# Refining a minibinder against a VapC toxin

The target is a type II toxin-antitoxin system VapC family toxin from Aquibium.

Target sequence: MPVVVDASVAYHWTIPTDHTAAAVSLLSTKVGLIAPDLIIPEVSNALFTTANRAPEFAQRIVDGIEFLPRWFSEIAPTSPLRFEAWRLASDLRHPVYDCFYLALAVQRGVKMITLDTHFIRKVEQNPALADTVLHIDEHLRA

Starting binder sequence: MTLEELEERAIEVLEEIAEVPDEDIEKYKELLKELDKLLKEIAKRSGSEYSKFILMIGEKNQEKIKKENN

Co-folded model of the target and the binder:
Amino acid sequence: MPVVVDASVAYHWTIPTDHTAAAVSLLSTKVGLIAPDLIIPEVSNALFTTANRAPEFAQRIVDGIEFLPRWFSEIAPTSPLRFEAWRLASDLRHPVYDCFYLALAVQRGVKMITLDTHFIRKVEQNPALADTVLHIDEHLRA
Amino acid sequence: MTLEELEERAIEVLEEIAEVPDEDIEKYKELLKELDKLLKEIAKRSGSEYSKFILMIGEKNQEKIKKENN
Repeated sequence: MPVVVDASVAYHWTIPTDHTAAAVSLLSTKVGLIAPDLIIPEVSNALFTTANRAPEFAQRIVDGIEFLPRWFSEIAPTSPLRFEAWRLASDLRHPVYDCFYLALAVQRGVKMITLDTHFIRKVEQNPALADTVLHIDEHLRA
Repeated sequence: MTLEELEERAIEVLEEIAEVPDEDIEKYKELLKELDKLLKEIAKRSGSEYSKFILMIGEKNQEKIKKENN
């Protein structure tokens, strides 16, 4: 079964941080990684912002933008997800961008893997969704 | 260690992480710390080799999964 991966994880494949070891471990699992195509502009923008603050990463960032889609077994179109993402955002009282990832996970009957502990806590408040979003460390240890 | 040796050790650590029993949180954290050091050293020596290494880890696995799903 694949898992949905969000930008909070994918960013760290390119930029080495204290989260990178966990993010890279996810890449090495025998689990397909999927995301809505929103991941492309979202990660690209985060890397662009990083390049402005830390020009020493410039070439690595170019490589990361080039390689980003190659890390996924599927990048799904966002248009079919729009109504479910809107409904989830309304239910959770949360910005719709994160809810596209959650909508894909719900549609596919799979888990969403993230580093965003704030989003995890928001989703856990809804009992129907409580097991849908996992912190990356919980997933890797399972 | 050479760059190749660092990369080989990183792959071994990734395999060890996959083998850690669910309840052994301390071994998991220990292996993540070791992996972090290896990845930072690879990146320090060559940013482009770091990027190629990370691509190789992920792309090979995801291509295999795509073929199996067809």

All structures and binding changes described here are computational predictions, not measurements.

## 1. K40P/E59D

The K40P/E59D variant should bind the target about as well as the starting binder. Proline in binder helix 2 gives up the salt bridge from K40 to target D18, while the shorter D59 in helix 3 keeps its bridge to target R70. The D18 pairing therefore seems dispensable. The starting binder remains the working design.

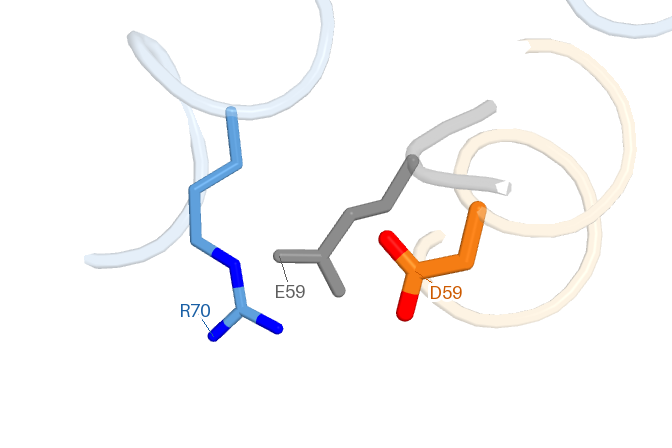
E59D beside target R70, with the old side chain gray, the new one orange and the target blue. Each close-up shows one of several predicted models, with close polar atoms joined by dashes; a bond that most other predictions lack is treated as absent in the text.

## 2. S51M/E68L

With S51M/E68L, the binder is predicted to outperform the working design. In helix 3, S51 hydrogen-bonds to target D63 and touches F67. Methionine trades that bond for a broader fit against target T14, R60, D63, F67 and W71. Farther along, L68 reaches target K30, where glutamate has no lasting partner. Added nonpolar contact plausibly helps, though either change could be responsible. Both are carried forward.

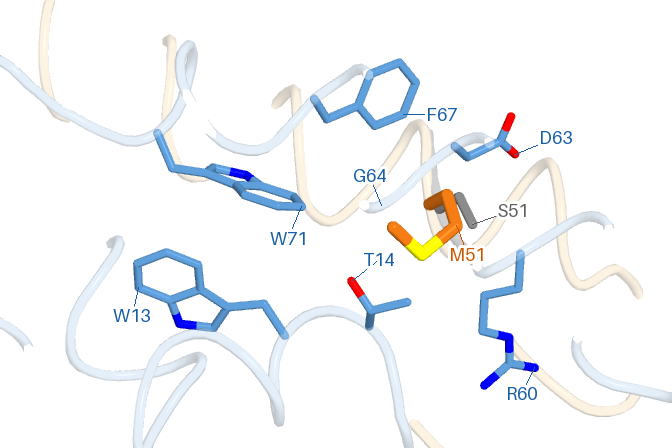
S51M among target T14, R60, D63, F67 and W71.

## 3. Y50R/L55F

Compared with the working design, Y50R/L55F produces much looser predicted binding. R50 loses the tyrosine's glancing contacts with the target. L55 rests against target F67 and R70, whereas F55 leaves R70 and spreads over T14, D63, G64, F67 and W71. Binder M51 loses much of that same patch, suggesting that helix 3 has shifted. Neither change is kept.

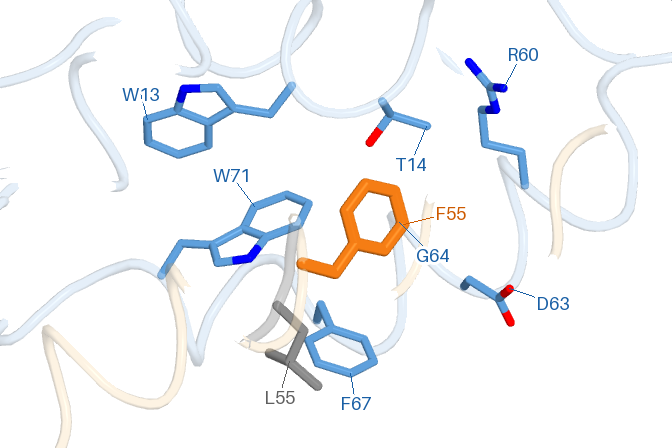
L55F with target T14, D63, G64, F67 and W71.

## 4. Y50F/L55F

If Y50F/L55F is made, binding is likely to be comparable. F50 meets target P16, and F55 now keeps the leucine's partners, target F67 and R70. This variant differs from the previous one only at position 50, which implicates arginine in that loss, at least alongside F55. An uncharged ring appears to suit the site better. The working design stays as it is.

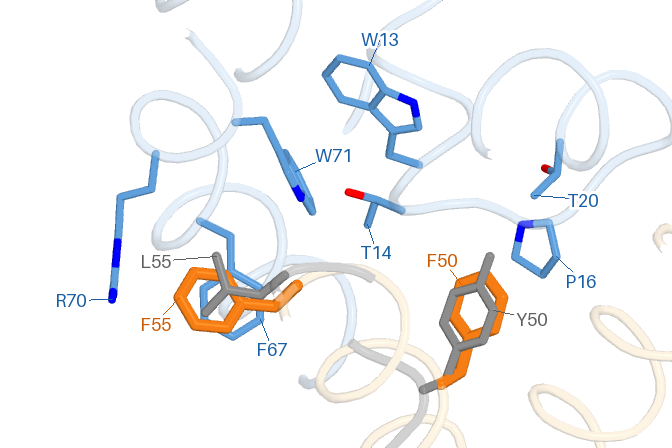
Y50F/L55F with target P16, F67 and R70.

## 5. A18V/K40H

The A18V/K40H variant should bind more tightly than the working design. In helix 1, A18 only grazes target S28, while the larger valine rests on target T29. H40 gives up the lysine's now faint contact with target D18. Binder D22 and I25 also settle against target A142 and R141, respectively. Better filling at position 18 is a plausible cause, but it is not tested alone. Both changes join the working design.

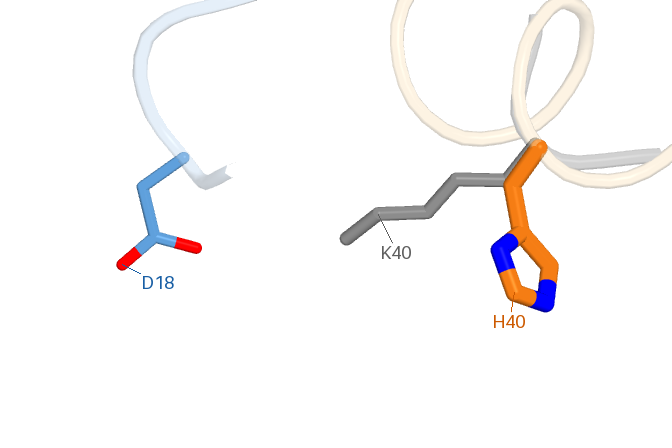
K40H near target D18.

## 6. D22A/L55R/G58E

With D22A/L55R/G58E, the binder is predicted to fall far below the working design. A22, in the loop after helix 1, loses a backbone hydrogen bond to target R141 and contact with A142. R55 still touches target F67 but brings a positive charge close to R70, and E58 puts an acidic side chain against target W71 where glycine has none. Repulsion and crowding may explain why binder M51 loses both aromatic partners. The changes are discarded.

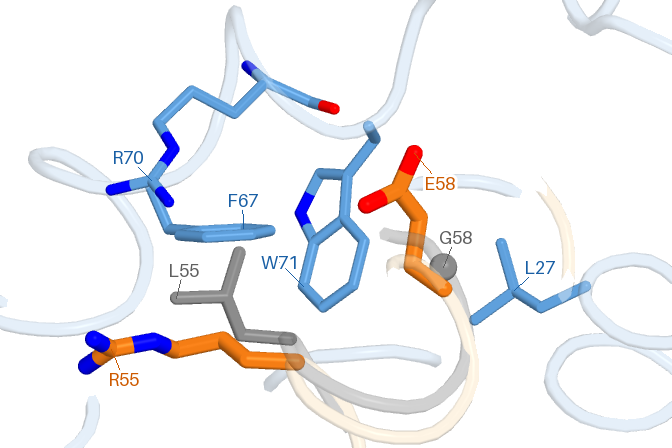
L55R/G58E with target L27, F67, R70 and W71.

## 7. I25K/Y28R/L35F

Relative to the working design, I25K/Y28R/L35F gives looser predicted binding. All three changes lie in helix 2. K25 loses the isoleucine's contact with target R141. R28 keeps target L140 but loses R141 and the tyrosine's hydrogen bond to D137. F35 adds target V24 to the existing A21 contact. New positive charges near target R141 may be a poor substitute for nonpolar surface. The working design is retained.

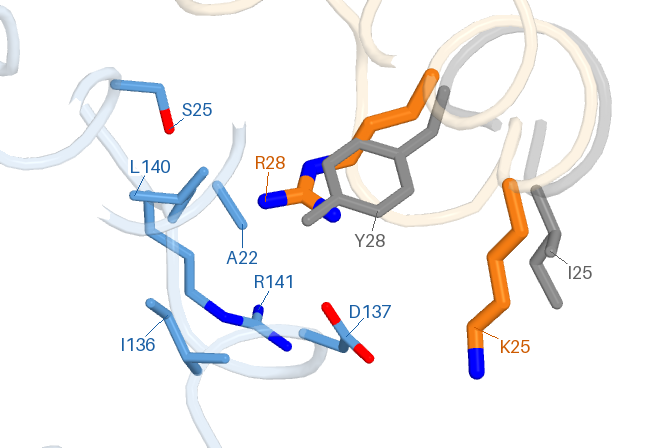
I25K/Y28R with target D137, L140 and R141.

## 8. L35W/L55A

If L35W/L55A is made, binding is expected to be far poorer. L35 normally touches target A21, and L55 lies against target F67 and R70. The variant cannot be placed reliably on the target, so no new contacts explain the result. Tryptophan may crowd one site while alanine underfills the other. Neither change is kept.

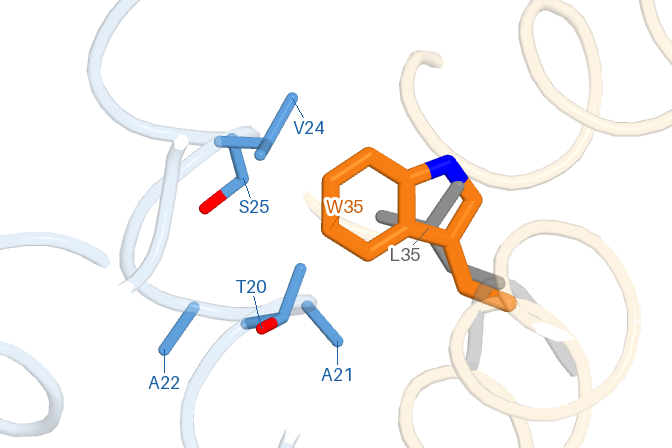
L35W with target T20, A21, A22, V24 and S25.

## 9. L35M/S48W

The L35M/S48W variant should bind about as well as the working design. Methionine, similar in size to leucine, preserves the contact with target A21. Early in helix 3, W48 covers target D63 and F67 where serine only brushes D63, but binder I25 loses target R141. The added aromatic surface brings no clear net benefit, and the working design stands.

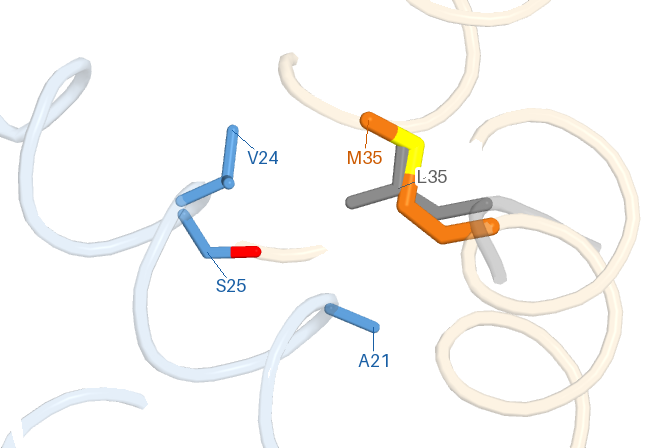
L35M beside target A21, V24 and S25.

## 10. I17L/G47N

With I17L/G47N, the binder is predicted to perform like the working design. Either side chain at position 17 in helix 1 only skims target S25 and L140. In helix 3, N47 hydrogen-bonds to target R60, which glycine scarcely reaches. Such a bond may gain little because both partners can also bond to water. The changes are not adopted.

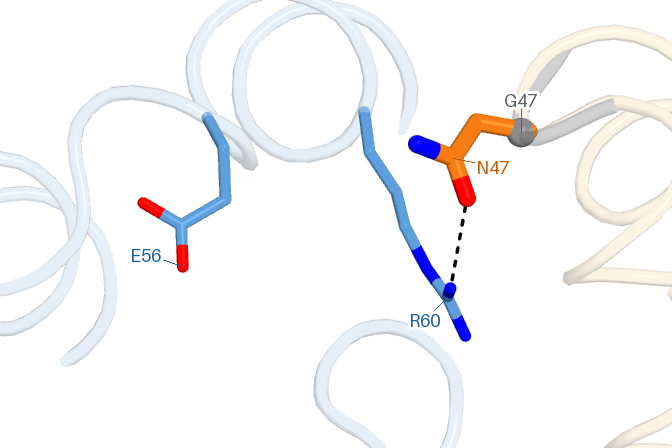
G47N with target E56 and R60.

## 11. L32I/I57L

Compared with the working design, L32I/I57L produces equivalent predicted binding. In helix 2, I32 sits against target A21 and A22 just as leucine does. In helix 3, L57 exchanges the isoleucine's firm contact with target L27 for light touches on V24, L27 and S28. These swaps conserve size and hydrophobicity, which probably explains the tolerance. The working design is unchanged.

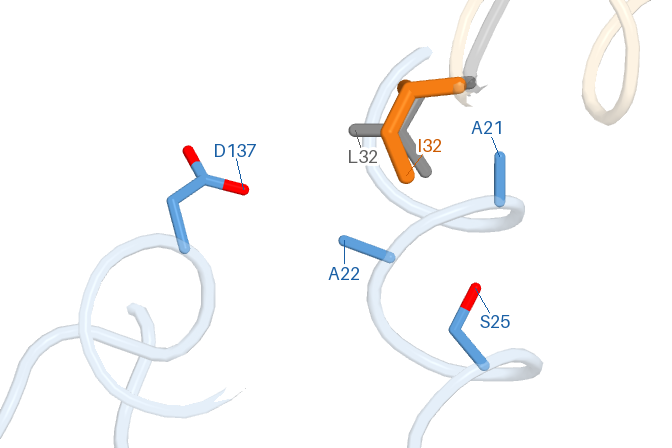
L32I with target A21, A22, S25 and D137.

## 12. M51V/N61A

If M51V/N61A is made, binding is likely to be poorer. The short, branched V51 stays near target T14, R60 and D63 but no longer reaches F67 or W71. Later in helix 3, alanine cannot reproduce the hydrogen bonds from N61 to the target backbone at T29, K30 and V31. Either loss could account for the decline, and both changes are dropped.

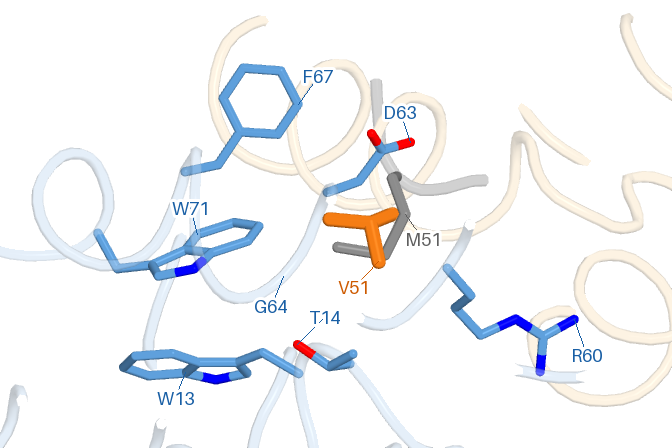
M51V among target T14, R60, D63, F67 and W71.

## 13. L32M/E59K

The L32M/E59K variant should match the working design in binding. M32 retains the leucine's contacts with target A21 and A22. K59 loses the salt bridge to target R70 and finds no stable replacement. The bridge thus appears to matter little, unless gains elsewhere, such as binder H40 meeting target T17, offset its loss. Neither change is carried forward.

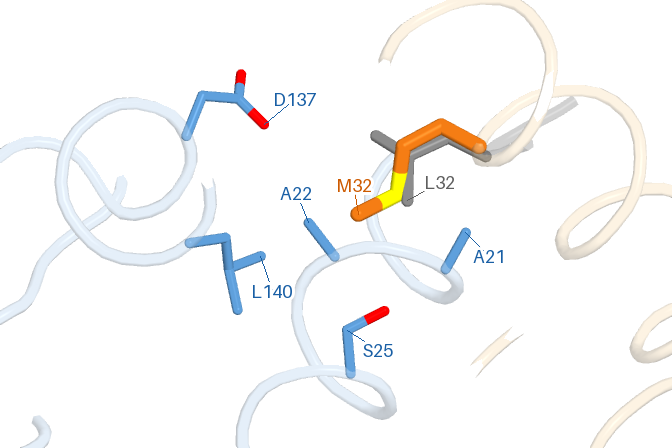
L32M with target A21, A22 and L140.

## 14. A43R/M51Y

With A43R/M51Y, the binder is predicted to underperform the working design by a wide margin. In helix 2, R43 lies against target P16, replacing the alanine's slight contact with R60. Y51 hydrogen-bonds to the backbone of target D63 but, like valine, misses F67 and W71. Binder I54 also loses its backbone bond to target W71. A rigid ring may fit less well than flexible methionine, though arginine could contribute. Both are rejected.

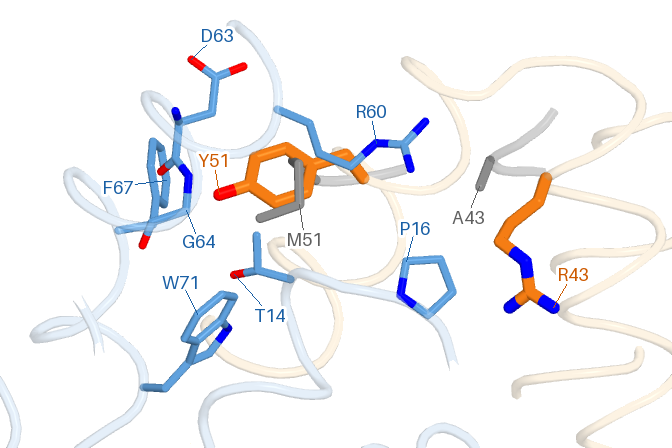
A43R/M51Y with target P16, R60, D63, F67 and W71.

## 15. A43S/I54P

Against the working design, A43S/I54P yields much looser predicted binding. A43 ordinarily grazes target R60, while I54 contacts target V24 and W71. The variant's modelled complex is too uncertain to show what replaces these contacts. Proline within helix 3 is the likelier culprit, since it interrupts helical hydrogen bonding as well as removing the isoleucine. The working design is retained.

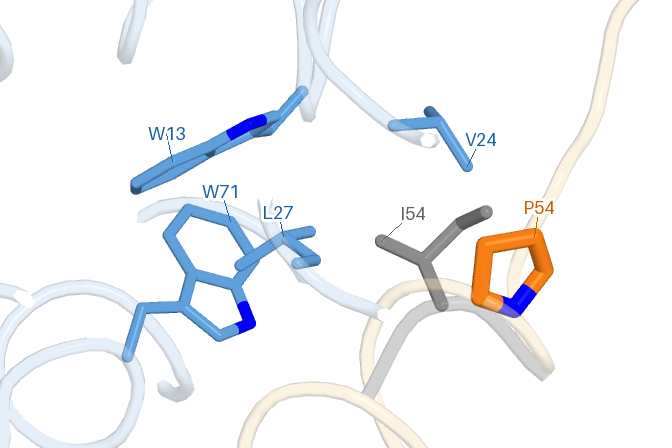
I54P with target W13, V24, L27 and W71.

## 16. D22E/L32M/A43S

If D22E/L32M/A43S is made, binding is expected to be better. E22 keeps the loop's backbone bond to target R141 and leans on that residue instead of A142. M32 still covers target A21 and A22. S43 turns a marginal contact with target R60 into hydrogen bonds through both hydroxyl and backbone, while binder L39 and H40 gain target T20 and T17, respectively. Helix 2 may be better seated, although no single change can be credited. All three enter the working design.

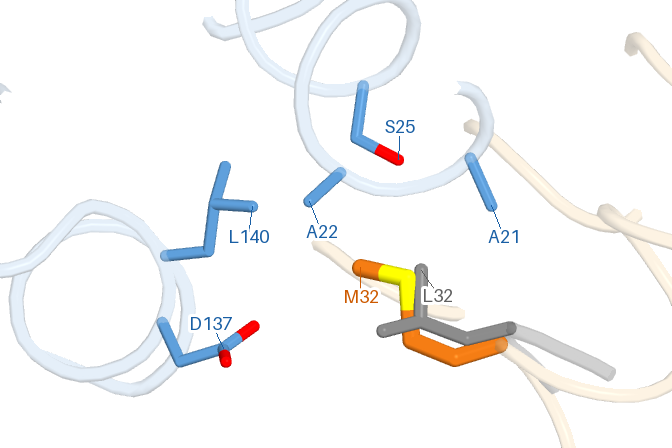
L32M beside target A21, A22, S25, D137 and L140.

## 17. E22G/I57R/L68N

The E22G/I57R/L68N variant should bind far less tightly than the working design. G22 loses the backbone bond to target R141, perhaps because glycine loosens the loop. Charged R57 only brushes target L27, the isoleucine's hydrophobic partner, and N68 loses a faint contact with target K30. Binder N61 also loses its bonds to the backbone of target K30 and V31, suggesting a wider disturbance along helix 3. None of the changes is kept.

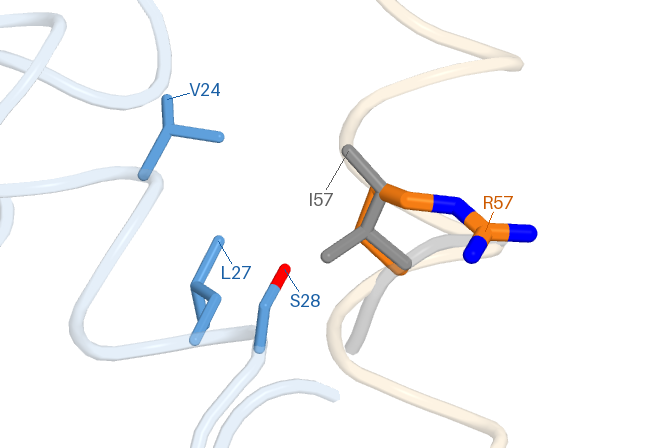
I57R with target V24, L27 and S28.

## 18. L39R/S43I/K64I

With L39R/S43I/K64I, the binder is predicted to perform far worse than the working design. L39 lies against target T20 and V24, whereas arginine keeps V24 and hydrogen-bonds to S25 and S28. I43 loses the serine's bonds to target R60, and I64 in helix 3 leaves target K30. That target residue now meets binder I17 in helix 1, so the whole binder appears to have repositioned. The changes are discarded.

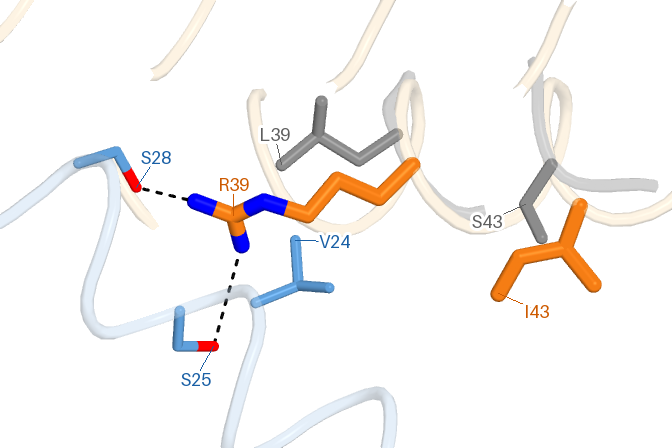
L39R/S43I with target V24, S25 and S28, the old binder overlaid on the new pose.

## The final design and what the target favors

Variant 16 is the best overall, combining A18V/D22E/L32M/K40H/A43S/S51M/E68L. It is predicted to bind far better than the starting binder, and its interface is modelled with confidence.

Final binder sequence: MTLEELEERAIEVLEEIVEVPEEDIEKYKELMKELDKLLHEISKRSGSEYMKFILMIGEKNQEKIKKLNN

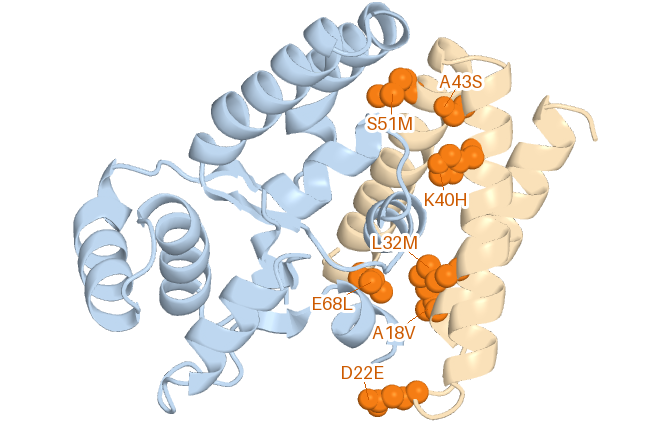
The final complex, with the target pale blue, the binder pale orange and side chains that differ from the start as orange spheres.

The predictions favor a hydrophobic face on binder helix 3: flexible M51 reaching target F67 and W71, I54 against V24 and W71, leucine or phenylalanine at 55 beside F67 and R70, and isoleucine or leucine at 57 near L27. An aromatic residue suits position 50, and the amide of binder N61 ties the helix to the target backbone from T29 to V31.

On helix 2, they favor medium-sized nonpolar residues at 32, 35 and 39 over target T20 to V24, and a small hydrogen-bonding residue at 43 for target R60. Binder E22, I25 and Y28 hold the target's C-terminal region around R141, while binder L14 rests on target V24, S25 and S28. Salt bridges from binder positions 40 and 59 seem optional.

Because the changes come in groups, the cautions are inferences. The predictions disfavor positive charge in place of the binder's nonpolar contacts, proline within helix 3, bulky residues at 43 or 58, and replacements at 51 that lose touch with target F67 and W71.